# Nanobody mutations at the surface of mouse Stard4

The nanobody covers a mixed surface on mouse StAR-related lipid transfer protein 4 (Stard4): the N-terminal helix, largely hydrophobic strand residues, and neighbouring loops that carry several glutamates. All structures and binding outcomes here are computed predictions, not measurements.

Target sequence: ASISTKLQNTLIQYHSIKEDEWRVAKKVKDVTVWRKPSEEFNGYLYKAQGVMDDVVNNVIDHIRPGPWRLDWDRLMTSLDVLEHFEENCCVMRYTTAGQLLNIISPREFVDFSYTVGYEEGLLSCGVSVEWSETRPEFVRGYNHPCGWFCVPLKDSPSQSLLTGYIQTDLRGMIPQSAVDTAMASTLANFYSDLRKGLR

Starting nanobody: QVQLVESGGGLVQAGGSLRLSCAASGFTFRNYAMGWYRQAPGKQRELVAAITQSGSTTYGDSVKGRFTISRGNAKNTVYLQMNSLSVEDTAVYYCARGGEFQWGSTYEVYFYYWGQGTQVTVSS

Folding the sequences together gives this model.
């Protein structure tokens, strides 16, 4: 079995979770963030949804590993593609800034990334891979299966609906309330920052 | 360019031993899980052995106790020592590269790059 197929099927399963299983964690303008307990680790699976004023391909090109991500994502401080397998698969290493006055210190992730068609749009998904090399200025986090579905809006084809599923183990000794705050805020800020980057 | 080149296959009598090698290039070897699969005629490809980047090993039930996987990170090479061979071990053996991923409370190794294979034939 391939990791790409397992990852894709896992994200499709998350996208099928019934609405009543989710609890609202945050709303900012037209972006809603929900959460439910994760089945992958002691933490939460977050869902976020909002409309983007751009077409699917451009939205996903700004999210997937590539030249645009560091231009707009103020949380992400570096991104290195360590290996390409094909244009739609890679292993990447990225870092994030400290959060909440450095209560959450800078993190580093090494992720397998896969982008594939989904309905009339795209799914860009990922999961962390165990990686021997570490750097002392970062805490190595772990992304459990995660991803972004992006499909055209039915009545407005120049717009798209962007839905994300995120379950990140930040590792280290962090108060749970700080984790919860950071995750919900990060997802809301993701949308506002991406909207600015697409302009 | 990523390459995995298997060697050490051949014809061997039942009860005998062989050692397979897989020379790897084009990537930072120590960061990846490595493994061996085999495929006999008319059968599905099956896991023989896997070794993670940290050195943890896993074996298929039919080879446990007889086969040993190891890795030489300085030589960018993964090995398969095969002892007490039987006719049922006849197959093409493939070197594989992959990663170790956490899924819930378990760790799983997935392979996503393969070598060309080397034939092992065990005669009775």
């Amino acid at each position: 079995a391939s990791i790409s197929t397992k990852l894709q099927n896992t994200l499709i399963q998350y996208h099928s979770i019934k609405e009543d299983e989710w609890r609202v964690a945050k709303k900012v303008k037209d972006v809603t963030v929900w959460r439910k307990p994760s089945e992958e680790f002691n933490g939460y699976l977050y869902k976020a949804q909002g409309v983007m004023d751009d077409v699917v391909n451009n939205v996903i090109d700004h999210i997937r590993p590539g030249p645009w991500r560091l231009d707009w994502d103020r949380l992400m401080t570096s991104l290195d593609v360590l290996e390409h397998f094909e244009e739609n698969c890679c292993v990447m290493r990225y870092t994030t800034a400290g959060q909440l006055l450095n209560i959450i210190s800078p993190r580093e992730f090494v992720d397998f990334s896969y982008t594939v068609g989904y309905e009339e749009g795209l799914l860009s998904c990922g999961v962390s891979v165990e990686w021997s090399e570490t750097r002392p200025e970062f805490v190595r986090g772990y992304n459990h299966p995660c991803g972004w579905f992006c499909v055209p809006l039915k009545d407005s084809p120049s717009q798209s609906l962007l839905t994300g599923y995120i379950q990140t183990d930040l590792r280290g000794m962090i108060p749970q309330s700080a984790v919860d705050t950071a995750m919900a805020s990060t997802l809301a800020n993701f949308y506002s920052d991406l909207r600015k980057g697409l302009r | 360019q990523v390459q995995l080149v298997e060697s050490g296959g051949g014809l061997v009598q039942a009860g005998g031993s062989l050692r397979l090698s897989c020379a790897a290039s084009g990537f930072t070897f120590r960061n990846y899980a490595m493994g061996w699969y085999r495929q006999a005629p008319g059968k599905q490809r099956e896991l023989v052995a896997a070794i993670t980047q940290s050195g943890s090993t896993t074996y298929g039930d039919s080879v446990k106790g007889r086969f040993t996987i190891s890795r030489g990170n300085a030589k960018n090479t993964v090995y398969l020592q095969m002892n007490s061979l039987s006719v049922e071990d006849t197959a093409v053996y493939y070197c594989a590269r992959g990663g170790e991923f956490q899924w819930g409370s378990t760790y799983e190794v997935y392979f996503y790059y393969w070598g060309q294979g080397t034939q092992v034939t065990v005669s009775s």

Numbering is sequential along each chain and follows no antibody scheme. Each candidate is built on and compared with the reference, the best design so far, which is initially the starting nanobody.

## 1. Q53D

Q53D likely makes the nanobody a looser binder than the reference. In CDR2, Gln53 rests against target Glu130, whereas aspartate hydrogen-bonds to target Ser132. Nearby contacts rearrange, and binder Arg30 loses its own bond to that serine. A negative charge beside target Glu130 and Glu133 may cost more than the new bonds return. Gln53 stays.

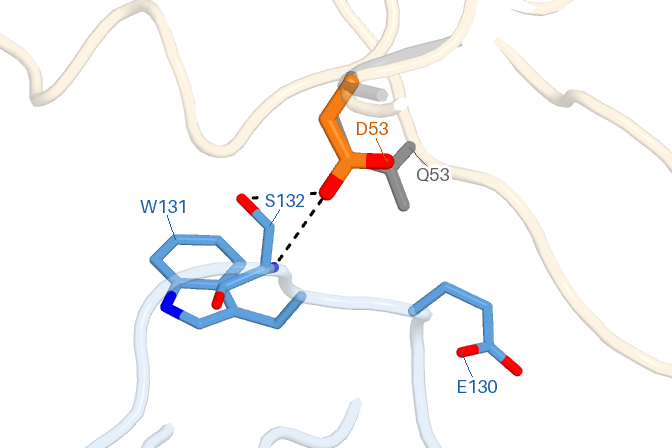
Q53D is shown with the old side chain in gray, the new one in orange, and target Glu130, Trp131 and Ser132 in blue. These views use one predicted model apiece and draw its polar contacts as dashes; some don't hold up in repeat predictions, and the text doesn't count them.

## 2. Q53H

If Q53H is made, binding is likely to be much poorer. The complex cannot be modelled reliably, so there are no trustworthy contacts to compare with glutamine's. A rigid imidazole ring may fit badly against the loop around target Glu130. The mutation is dropped.

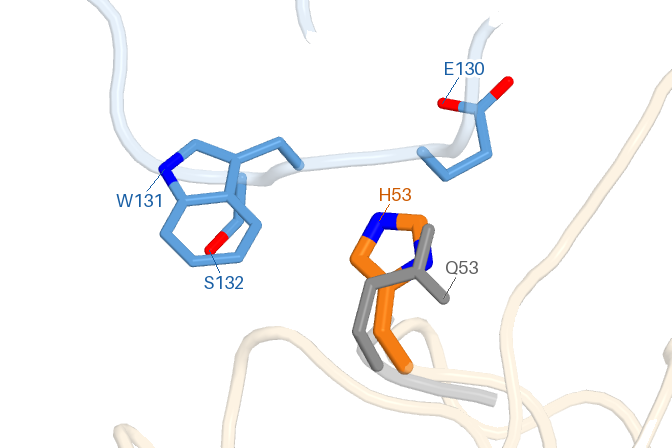
Q53H is shown beside target Glu130, Trp131 and Ser132.

## 3. N31I

Bearing N31I, the nanobody is predicted to bind less strongly. Isoleucine keeps this CDR1 position against target Trp131 and Glu133, but binder Arg30 loses its backbone hydrogen bond to target Ser132, and binder Gln53 shifts from target Glu130 to Ser132. A branched, nonpolar side chain plausibly suits this polar edge less well. Asn31 stays.

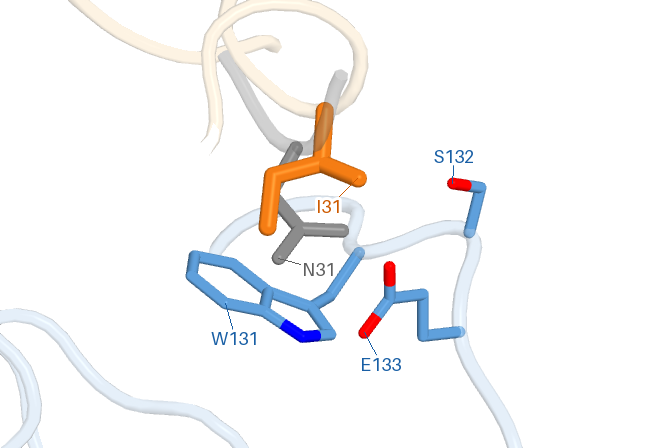
N31I is shown with target Trp131, Ser132 and Glu133.

## 4. Q53N

Against Stard4, the Q53N candidate is predicted to perform slightly better than the reference. Asparagine trades glutamine's packing against target Glu130 for a hydrogen bond to target Ser132. Aspartate reaches the same serine yet fares worse, which suggests that a short polar side chain helps here provided it is neutral. Q53N is carried forward.

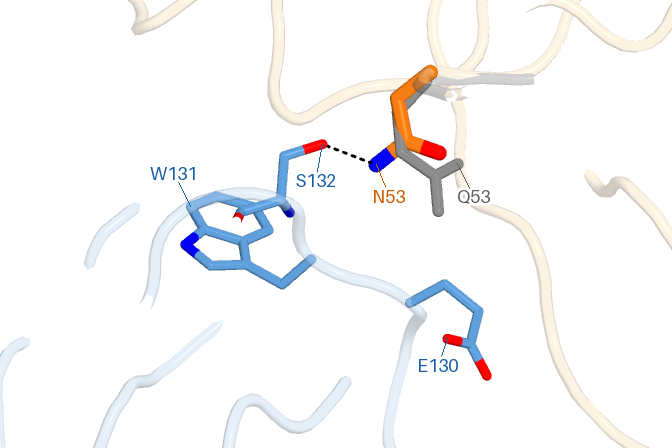
Q53N is shown next to target Glu130, Trp131 and Ser132.

## 5. Q102M

Q102M yields a binder expected to grip the target far less firmly. In the reference, CDR3 Gln102 lies against target Tyr142 and His144, and its backbone hydrogen-bonds to that tyrosine. With methionine, no dependable binding arrangement emerges. The two side chains are similar in size, so the polar amide may be what matters. Gln102 stays.

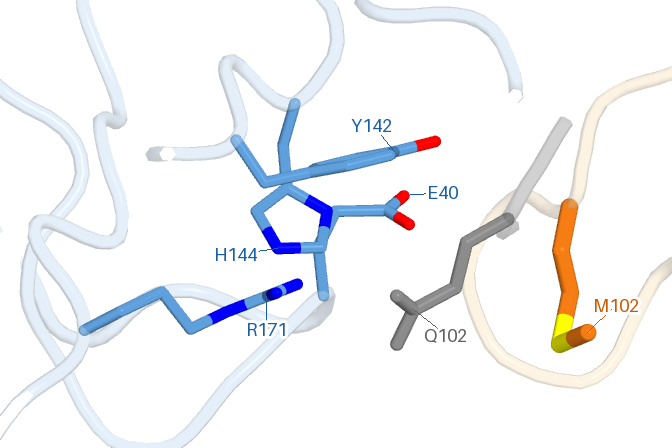
Q102M is shown among target Glu40, Tyr142, His144 and Arg171.

## 6. Y107D

Y107D likely makes the nanobody a much looser binder. Tyr107 of CDR3 leans on target Glu130, while the mutant's placement on the target is uncertain. A reasonable inference is that aspartate both removes a broad packing surface and brings like charges together. The reference is unchanged.

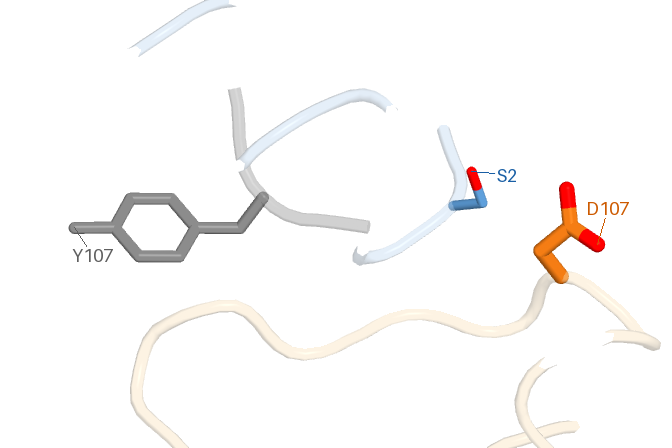
Y107D is shown near target Ser2, with the old binder laid onto the new pose.

## 7. G104S

With G104S, binding is likely to be far poorer. The backbone of CDR3 Gly104 hydrogen-bonds to target Glu40, and the serine candidate gives no credible docked structure. The loop may need glycine's conformational freedom or lack room for a side chain, but the contacts cannot settle which. Gly104 stays.

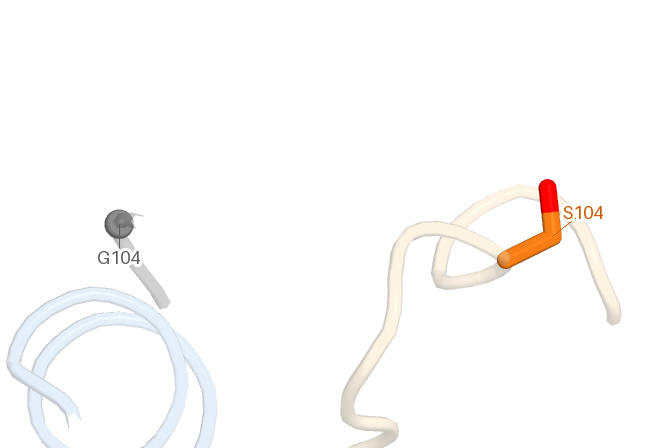
G104S is shown with the old binder laid onto the new pose and no target residue close enough to draw.

## 8. N31H

Carrying N31H, the nanobody is predicted to bind much less strongly. In the current reference, Asn31 touches target Trp131 and hydrogen-bonds to the backbones of target Ser132 and Glu133, as well as to the latter's side chain. Histidine leaves the binding mode unresolved, perhaps because its ring cannot reproduce this compact network. Asn31 is kept again.

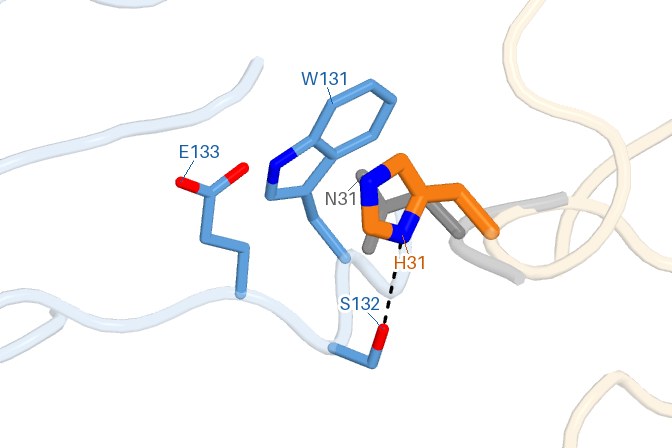
N31H is shown beside target Trp131, Ser132 and Glu133.

## 9. E100T

The E100T candidate is predicted to perform better than the reference. At this CDR3 position, both residues pack against target Glu130 and share a main-chain hydrogen bond with it. Elsewhere, binder Asn53 gains a bond to the backbone of Glu130, and binder Arg30 meets target Glu133. Threonine probably relieves repulsion between two glutamates while preserving the backbone pairing. E100T joins Q53N in the reference.

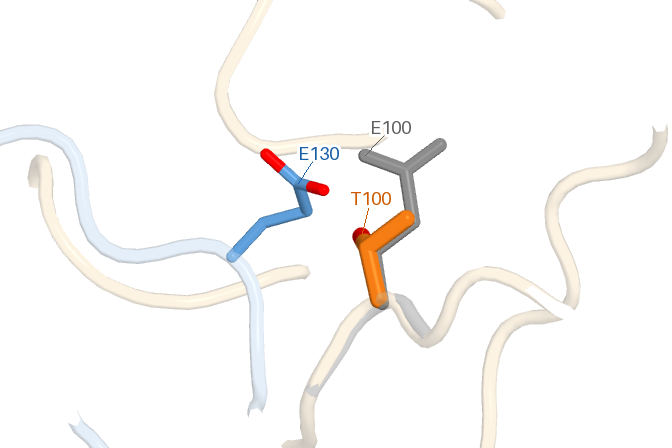
E100T is shown against target Glu130.

## 10. G99D

G99D yields a binder expected to grip about as firmly as the reference. Gly99 of CDR3 only grazes target Val129, and aspartate makes fuller contact with it. Some packing disappears elsewhere, including that between binder Gln102 and target His144. The added contact may be offset by these losses or by the cost of placing a charge against a nonpolar surface. The mutation is not carried forward.

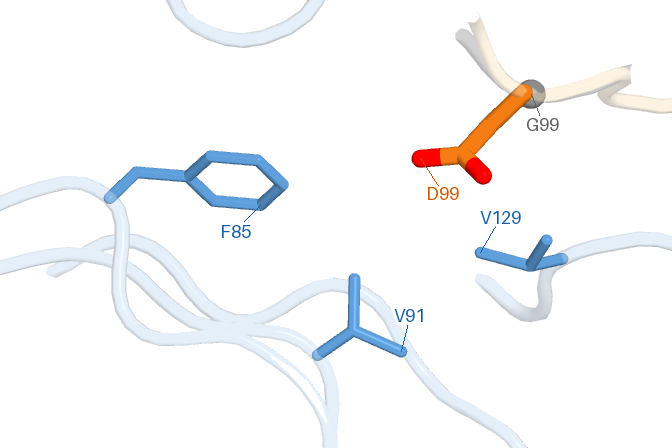
G99D is shown with target Phe85, Val91 and Val129.

## 11. G99F

G99F likely makes the nanobody a much tighter binder. Where glycine hardly reaches the target, the phenyl ring contacts target Glu83, Phe85, Val91, Val129 and Trp131. It appears to fill a mostly hydrophobic hollow that the smaller, charged aspartate cannot exploit. This seems to outweigh the loss of binder Phe101's contact with target Ser128 and binder Tyr110's with target Ala1. G99F enters the reference.

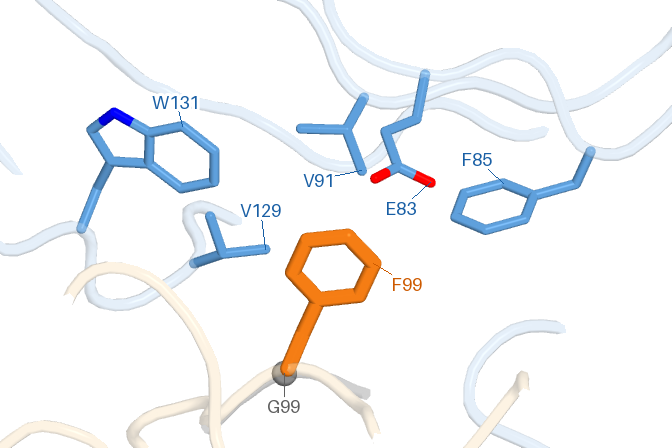
G99F is shown among target Glu83, Phe85, Val91, Val129 and Trp131.

## 12. W103D

If W103D is made, binding is likely to be poorer. Trp103 of CDR3 spans Ile3, Lys6, Leu7 and Thr10 on the target helix and also reaches target Val127 and Pro145. Aspartate replaces all this with a salt bridge to Lys6, while binder Gln102 and Gly104 lose their backbone hydrogen bonds to the target. The ion pair apparently cannot make up for the indole's broad packing. Trp103 stays.

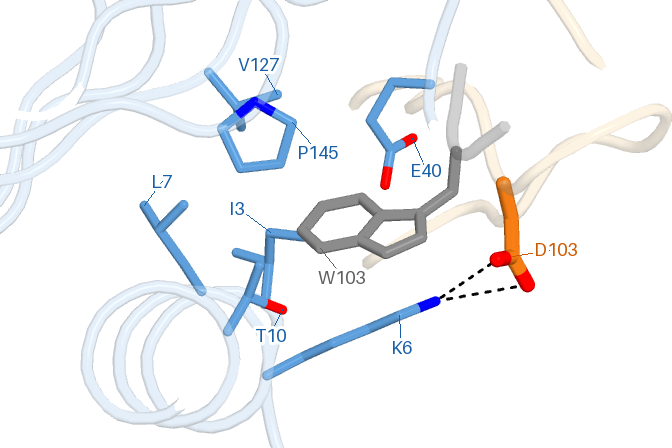
W103D is shown with target Ile3, Lys6, Leu7, Thr10, Glu40, Val127 and Pro145.

## 13. T100R

Bearing T100R, the nanobody is predicted to bind less strongly. Arginine keeps the backbone pairing with target Glu130 and adds a salt bridge to it. However, binder Asn53 loses its bond to that residue's backbone, and binder Phe99 and Trp103 lose contact with target Glu83 and Val127, respectively. The long side chain may disturb its neighbours more than the complementary charge helps. Thr100 stays.

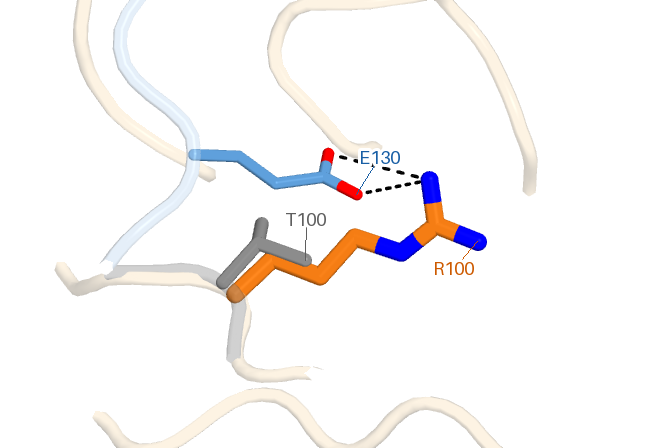
T100R is shown beside target Glu130.

## 14. Y110L

Against Stard4, the Y110L candidate is predicted to perform far worse than the reference. Tyr110 of CDR3 sits against target Ser2 and Ile3, whereas leucine only brushes target Ala1, Ile3 and Phe112. Binder Tyr32 and Asn53 also lose hydrogen bonds to target Glu83 and Glu130, respectively. The aromatic ring may help seat the whole nanobody against the target's N-terminus. Tyr110 stays.

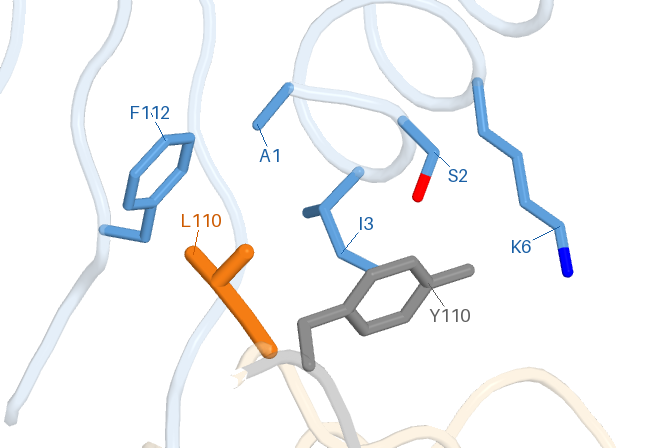
Y110L is shown with target Ala1, Ser2, Ile3, Lys6 and Phe112.

## The resulting design

The best design overall is candidate 11, Q53N+G99F+E100T. Its interface is confidently modelled, and it is predicted to bind far better than the starting nanobody.

Final sequence: QVQLVESGGGLVQAGGSLRLSCAASGFTFRNYAMGWYRQAPGKQRELVAAITNSGSTTYGDSVKGRFTISRGNAKNTVYLQMNSLSVEDTAVYYCARGFTFQWGSTYEVYFYYWGQGTQVTVSS

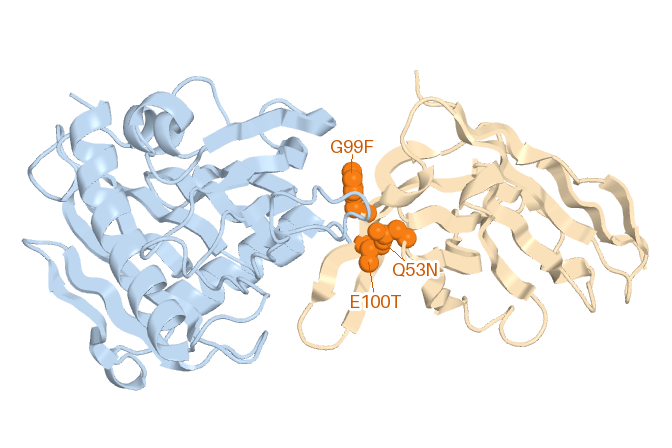
The whole final complex is shown with the target in pale blue, the binder in pale orange, and side chains that differ from the start as orange spheres.

## What Stard4 wants from a binder

The predictions favor an aromatic CDR3, with Phe99 against the hydrophobic patch around target Phe85 and Val91, and Trp103 and Tyr110 along the N-terminal helix. Smaller, nonaromatic residues fare worse at each position. Binder Phe101 adds hydrophobic packing, and binder Arg97 and Glu108 form salt bridges with target Glu83 and Lys6, though these positions are untested.

Along the target's acidic loop from Glu130 to Glu133, the predictions favor small, neutral, polar binder residues: Asn31, Asn53 and Thr100. They also favor keeping Gln102, Gly104 and Tyr107, each tested against only one alternative. They disfavor acidic side chains at binder positions 53, 100 and 107, histidine at 31 or 53, and isoleucine at 31, as well as salt bridges gained at the expense of existing packing and hydrogen bonds.